Side chains at the interface of a minibinder and a DUF503 protein

A glycine lies among the strands of this site, on a surface otherwise rich in valine and other nonpolar side chains. It belongs to the target, a bacterial DUF503 domain-containing protein, paired here with a helical minibinder of 94 residues. All the structures and binding outcomes below are computed predictions, and none comes from an experiment.

The target sequence is: MTLHLGVCRIILHLPDSGSLKDKRQVSRSLTTRIRNTFNVAVSEVEDHDLWQRLTLGVCCVSTESAHANETVSKVVEFVVDSRRDLELLDYQTEIISGV

The starting binder is: SNFYDKVMDLVKAGDVEKAKDTAEFYMAAYLAYAQVFVELSGGKASKKDKEILEKVRELYNEFMDKFLAGASLEELIKIFKKAKELVVELVNNH

Predicted structure:
């Protein structure tokens, strides 16, 4: 059995955030919704000290690399559609076939 | 080009905080990998495979406790390496 990992880094701008507390509330809400909607691991991975930047890491594990890639792409679409107070700045996807 | 190598490259570069953050994310990925591996094995998952998953879960919890407490990179990497070794063992048993 060969497993593939789709890894995606999603970089978001929070124009309405006025504090680290505001950002952390958005991050917690968004990561909880992602975990509830998709079978993925998700966490804030960079820019922890920037209150208007939220950088999420997402990982999907699958027997098919195409499915892992599709899943992380759907997470990006979900994030973009989930809240009006977020702007997508960039995302980067990589497939890893090993640990 | 795997999780371990990516973290260790950051360690070698001296990028301590990015290495910690990247290791945290990949600890979650190791746990997800082990969970999916055991789940997809179904009734064929051995007692040993289930024990490995539980050990990875314990290492994940230990890592997160120490990560949130501000532990050193050296301390976090020890846990990360153990988790990698267990996931590799899980794969090599099959």
């Amino acid at each position: 059995m060969t497993l593939h990992l789709g890894v995606c880094r999603i970089i978001l701008h929070l124009p309405d955030s006025g504090s680290l507390k505001d950002k952390r509330q958005v991050s917690r809400s968004l990561t909880t919704r992602i975990r509830n909607t998709f079978n993925v691991a998700v966490s804030e991975v960079e820019d922890h000290d920037l209150w208007q930047r939220l950088t999420l890491g997402v990982c999907c594990v699958s027997t098919e690399s195409a499915h892992a890639n599709e899943t992380v792409s759907k997470v990006v679409e979900f994030v973009v559609d989930s809240r009006r107070d977020l702007e997508l700045l960039d995302y980067q996807t990589e497939i890893i076939s090993g640990v | 080009s795997n999780f371990y190598d990516k973290v260790m490259d950051l360690v070698k570069a001296g990028d301590v905080e990015k290495a910690k953050d990247t290791a945290e994310f990949y600890m979650a990925a190791y746990l997800a990998y082990a969970q999916v591996f055991v789940e997809l094995s179904g009734g064929k998952a051995s007692k040993k495979d289930k024990e490995i998953l539980e050990k990875v879960r314990e290492l994940y919890n230990e890592f997160m406790d120490k990560f949130l407490a501000g532990a050193s990179l050296e301390e976090l990497i020890k846990i990360f390496k153990k988790a990698k070794e267990l996931v590799v063992e899980l794969v090599n048993n099959h």

The binder lays helix 2 across the target's strands, past that glycine, G57. One end of the helix meets a polar target loop carrying E46, D47 and H48, and the other reaches the target's M1 and L3. Each mutant is made from the current lead, initially the starting binder, and its substitutions are kept only if it takes over.

The first mutant changes F to L at position 25, in helix 2, where the ring rests on target V7, V45, G57, V58 and C59. What this does, basically, is reduce predicted binding. The complex cannot be modelled reliably, so there are no new contacts to read. Perhaps this interface has too little support elsewhere to tolerate a smaller side chain.

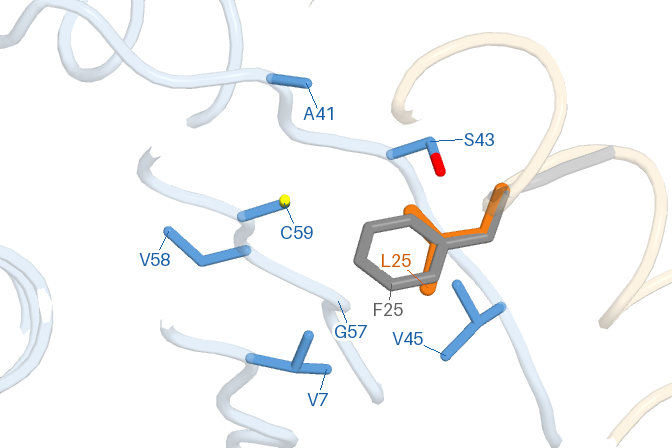
F to L at position 25, laid onto the starting pose near target V7, G57 and C59, with the old side chain gray, the new one orange and target residues blue. Throughout, dashed lines are the polar contacts of just the one model drawn; the discussion ignores those that don't recur across predictions.

The next pairs F to M at position 3 with A to L at position 28. In helix 1, F3 touches target L5, V7 and I96, while A28 in helix 2 only grazes target A41. In predicted binding, this mutant far outperforms the starting binder and becomes the current lead. M3 keeps target L5 and I96, and L28 spreads over target A41, V42 and S43. Leucine plausibly fills space that alanine leaves empty, although the credit cannot be divided between the substitutions.

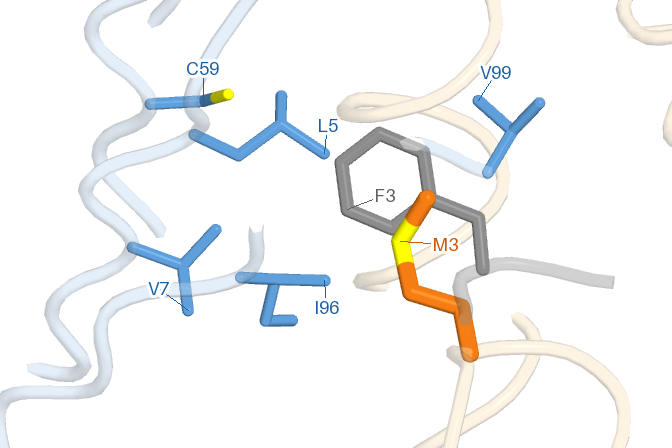
F to M at position 3, beside target L5, V7 and I96.

Farther along helix 2, V to Y at position 36 comes with F to Y at position 37. V36 sits against target V61, and F37 against target M1 and L3. Modelled binding is impaired. Y36 adds target L3, but Y37 leaves target M1, and the binder's Y26 loses a hydrogen bond to target E94. Extra bulk or hydroxyl groups may suit this nonpolar patch poorly.

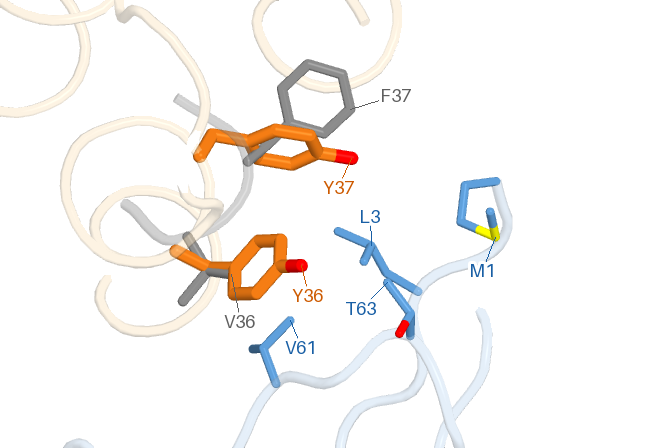
V to Y at position 36 and F to Y at position 37, with target M1, L3 and V61.

Another mutant combines N to F at position 2, a loop residue touching target V99, with L to F at position 28, over target A41, V42 and S43. The effect is to reduce predicted binding sharply. F2 moves to target I96 and F28 adds target C59, while binder F25, Y26 and Y33 each give up contact. A ring at 28 may crowd the helix, but either substitution could be responsible.

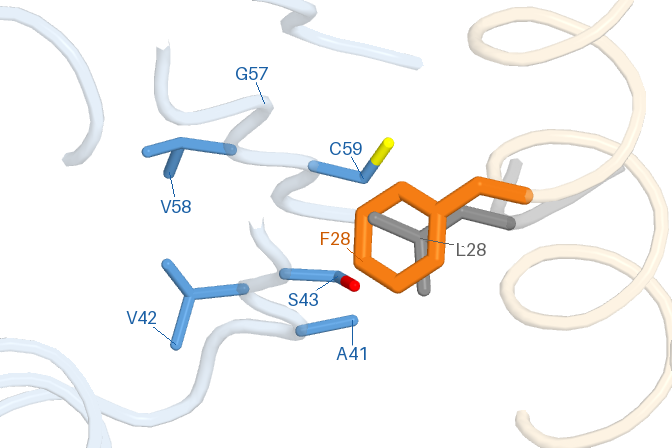
L to F at position 28, with target A41, V42, S43 and C59.

Next is F to W at position 25, where the lead's ring touches target V7, C8, R9, V45, G57 and V58. Computed binding falls far below that of the current lead. The binder shifts, with W25 trading target V45, G57 and V58 for Q92, T93 and a hydrogen bond to E94. The indole is probably too large for the space above the glycine.

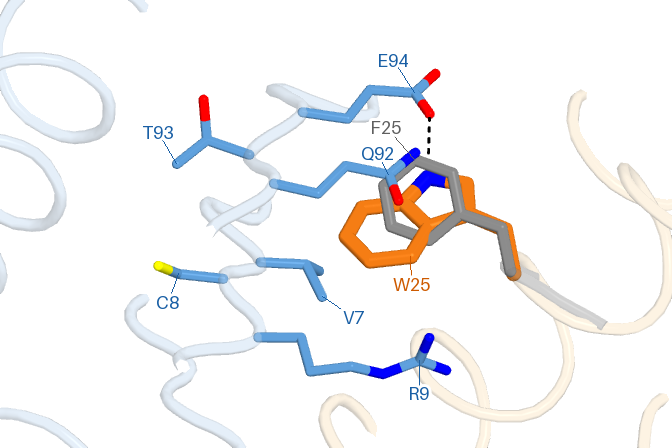
F to W at position 25, with the old binder laid onto the new pose near target V7, R9 and E94.

Changing Y to L at position 33 replaces a helix 2 ring that lies against target L3, L5, G98 and V99. Predicted binding is severely impaired. Of those partners L33 keeps only V99, picking up target V61 instead. Leucine seems too short to bridge the two ends of the target chain as tyrosine does.

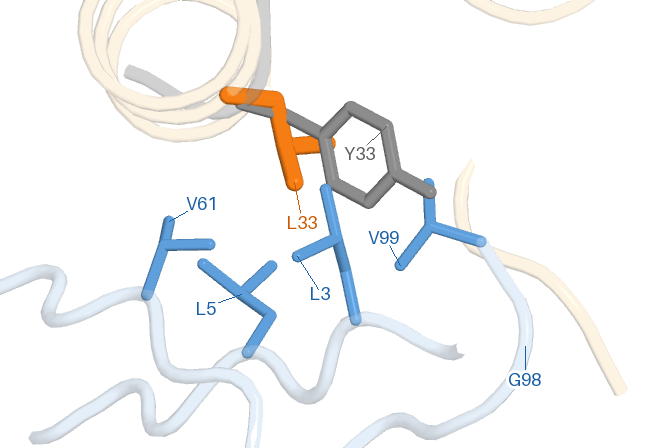
Y to L at position 33, among target L3, L5, V61 and V99.

Y to S at position 33 puts a small polar residue in place of that same bridging ring. What it does is greatly reduce expected binding. S33 merely brushes target L3, L5, V61 and V99, and binder N2 comes off target V99. A hydroxyl without the ring apparently leaves this hydrophobic patch uncovered.

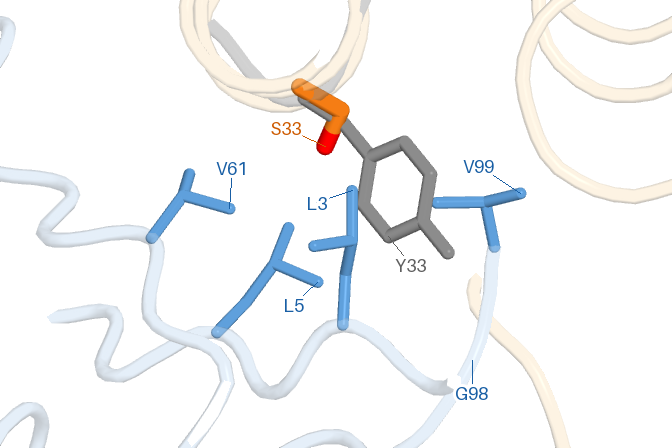
Y to S at position 33, among target L3, L5, G98 and V99.

L to H at position 28 is then paired with L to N at position 68. L28 covers target A41 through S43, and L68, in helix 3, leans on target H48. The mutant's predicted binding badly underperforms the current lead. H28 only skims target A41 and S43, and N68 has no lasting target contact. Lost nonpolar packing is the likely cost, at either position or both.

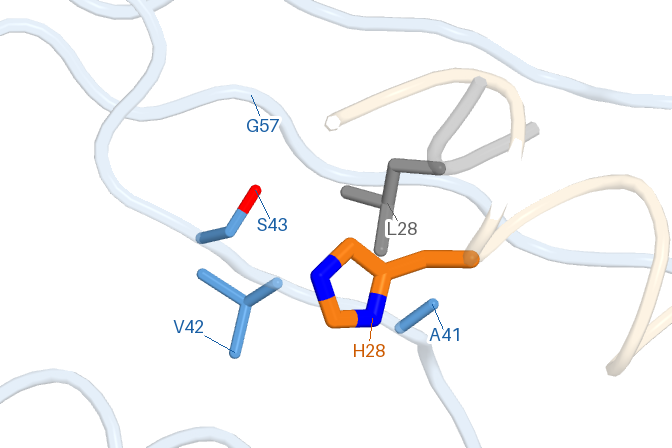
L to H at position 28, with target A41, V42, S43 and G57.

Y to W at position 33 enlarges the ring that meets target L3, L5, G98 and V99. Modelled binding is strongly impaired. W33 holds target L3 and V99 but misses L5 and G98, and binder Y26 loses its bond to target E94. Since smaller and larger residues both fare poorly, the patch probably favors tyrosine's particular shape.

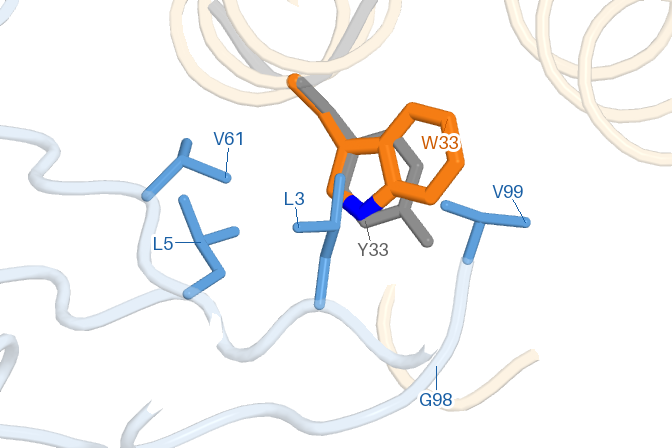
Y to W at position 33, among target L3, L5, G98 and V99.

F to N at position 25 swaps the ring over target V7, G57 and their neighbors for a small amide. This reduces predicted binding. N25 retains only target V45 and forms a hydrogen bond to target E46, which presumably cannot repay the packing lost on the strands.

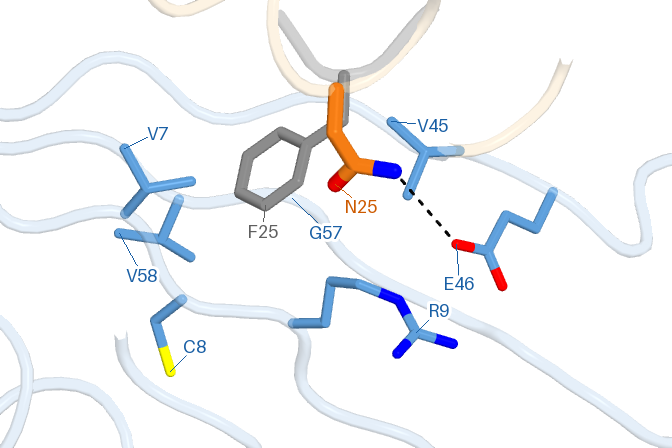
F to N at position 25, with target V7, V45, E46 and G57.

E to Q at position 24 neutralizes a helix 2 glutamate that lies against target V45 and H48 and hydrogen bonds to H48 and the backbone of E46. In computed binding, the mutant trails the current lead. Q24 bonds to the backbone of target E44 instead. A carboxylate accepts hydrogen bonds at both oxygens, which may suit this loop better than an amide.

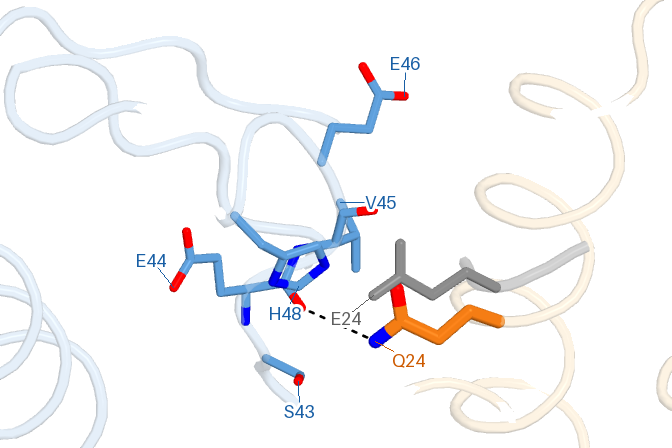
E to Q at position 24, with target E44, V45, E46 and H48.

A to S at position 29 alters a helix 2 residue in faint contact with target L5, V7 and C59. Predicted binding is essentially preserved, and the lead keeps its alanine. S29 sits just as lightly on the same residues, so there seems to be room for a hydroxyl but little to gain from one.

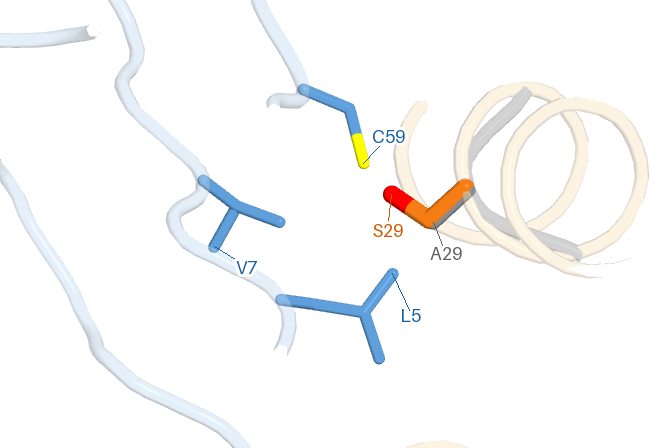
A to S at position 29, near target L5, V7 and C59.

E to K at position 17 reverses a charge early in helix 2, where the glutamate has no persistent target partner. What this does is boost predicted binding, and the mutant becomes the current lead. K17 forms a salt bridge with target D47, while binder F25 and L28 both gain target C59. A positive charge likely complements the acidic loop where a negative one could repel it.

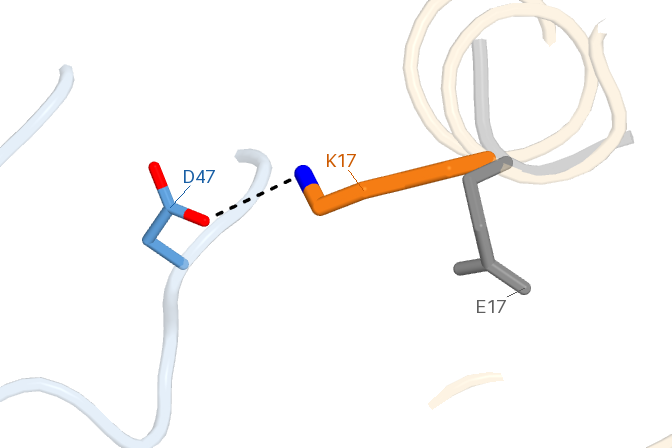
E to K at position 17, beside target D47.

On this lead comes F to M at position 25, whose ring now touches target V7, C8, R9, V45 and G57 through C59. Modelled binding parallels the current lead, which stays in place. M25 reaches only target V7, R9 and G57. A flexible nonpolar chain apparently covers enough of the hollow.

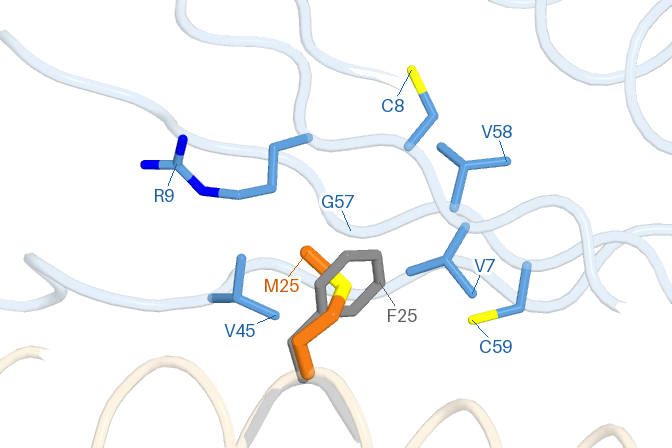
F to M at position 25, with target V7, R9, G57 and C59.

M to S at position 3 shortens the helix 1 side chain resting on target L5 and I96. Expected binding is heavily impaired. S3 leaves both and just grazes target V99, while binder N2 and F25 also lose contacts. Position 3 looks like a hydrophobic anchor, since methionine and phenylalanine both reach a patch that serine cannot.

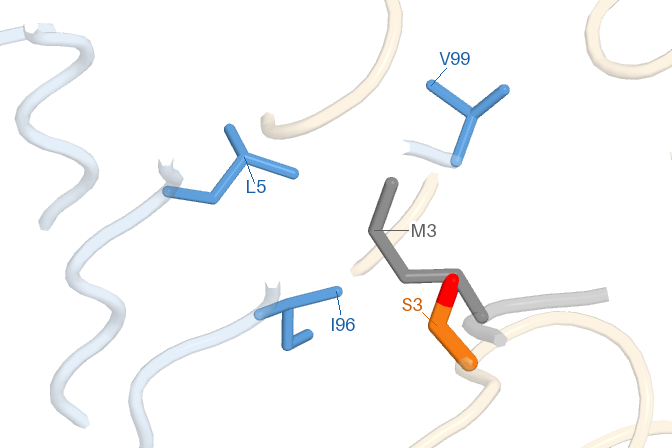
M to S at position 3, with target L5, I96 and V99.

F to L at position 25 returns, now with F to Y at position 67. F25 covers the strands around target G57, and F67 in helix 3 touches target H48. The pair leaves predicted binding about as it was and is not kept. L25 contacts target V7 and G57, Y67 stays on target H48, and binder L28 extends to target G57. Leucine at 25 is costly in the starting binder, so the intervening substitutions may cushion it here, although Y67 could also contribute.

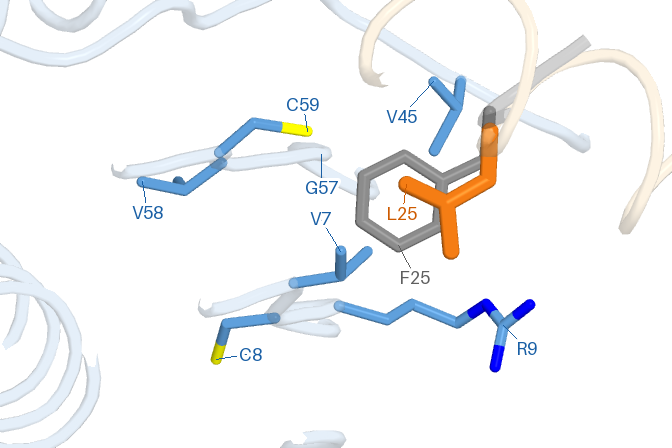
F to L at position 25, with target V7, V45, G57 and C59.

The best design overall carries M3, K17 and L28, and is predicted to bind far better than the starting binder, with a confidently modelled interface.

Its sequence is: SNMYDKVMDLVKAGDVKKAKDTAEFYMLAYLAYAQVFVELSGGKASKKDKEILEKVRELYNEFMDKFLAGASLEELIKIFKKAKELVVELVNNH

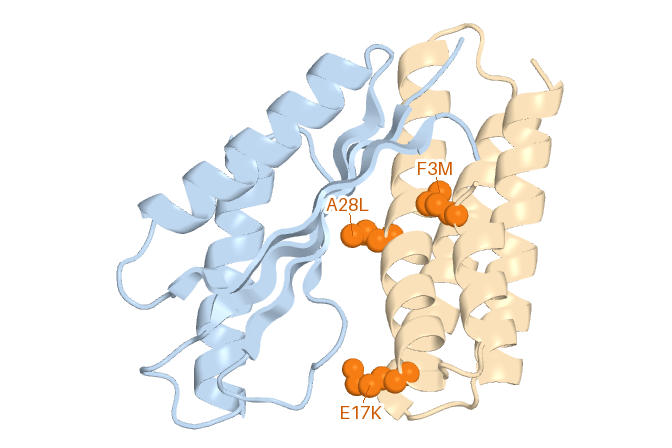
The whole final complex, with the target pale blue, the binder pale orange and the side chains that differ from the start as orange spheres.

The predictions favor well-fitted hydrophobic side chains across the target's strands: methionine at binder position 3 against target L5 and I96, and leucine at 28 over target A41 to S43, though the latter is never varied alone. Position 33 wants tyrosine, spanning target L3, L5 and V99. Position 25 wants a medium-sized nonpolar residue over target V7 and G57, with phenylalanine or methionine serving in the best design, and leucine tolerated there alongside Y67. At the target's polar loop, the models prefer lysine at 17 for target D47, and glutamate at 24 for target H48 and the E46 backbone.

They argue against serine at 3, glutamine at 24, tryptophan or asparagine at 25, and leucine, serine or tryptophan at 33. Also disfavored, though seen only as pairs, are tyrosines at 36 and 37, phenylalanines at 2 and 28, and histidine at 28 with asparagine at 68.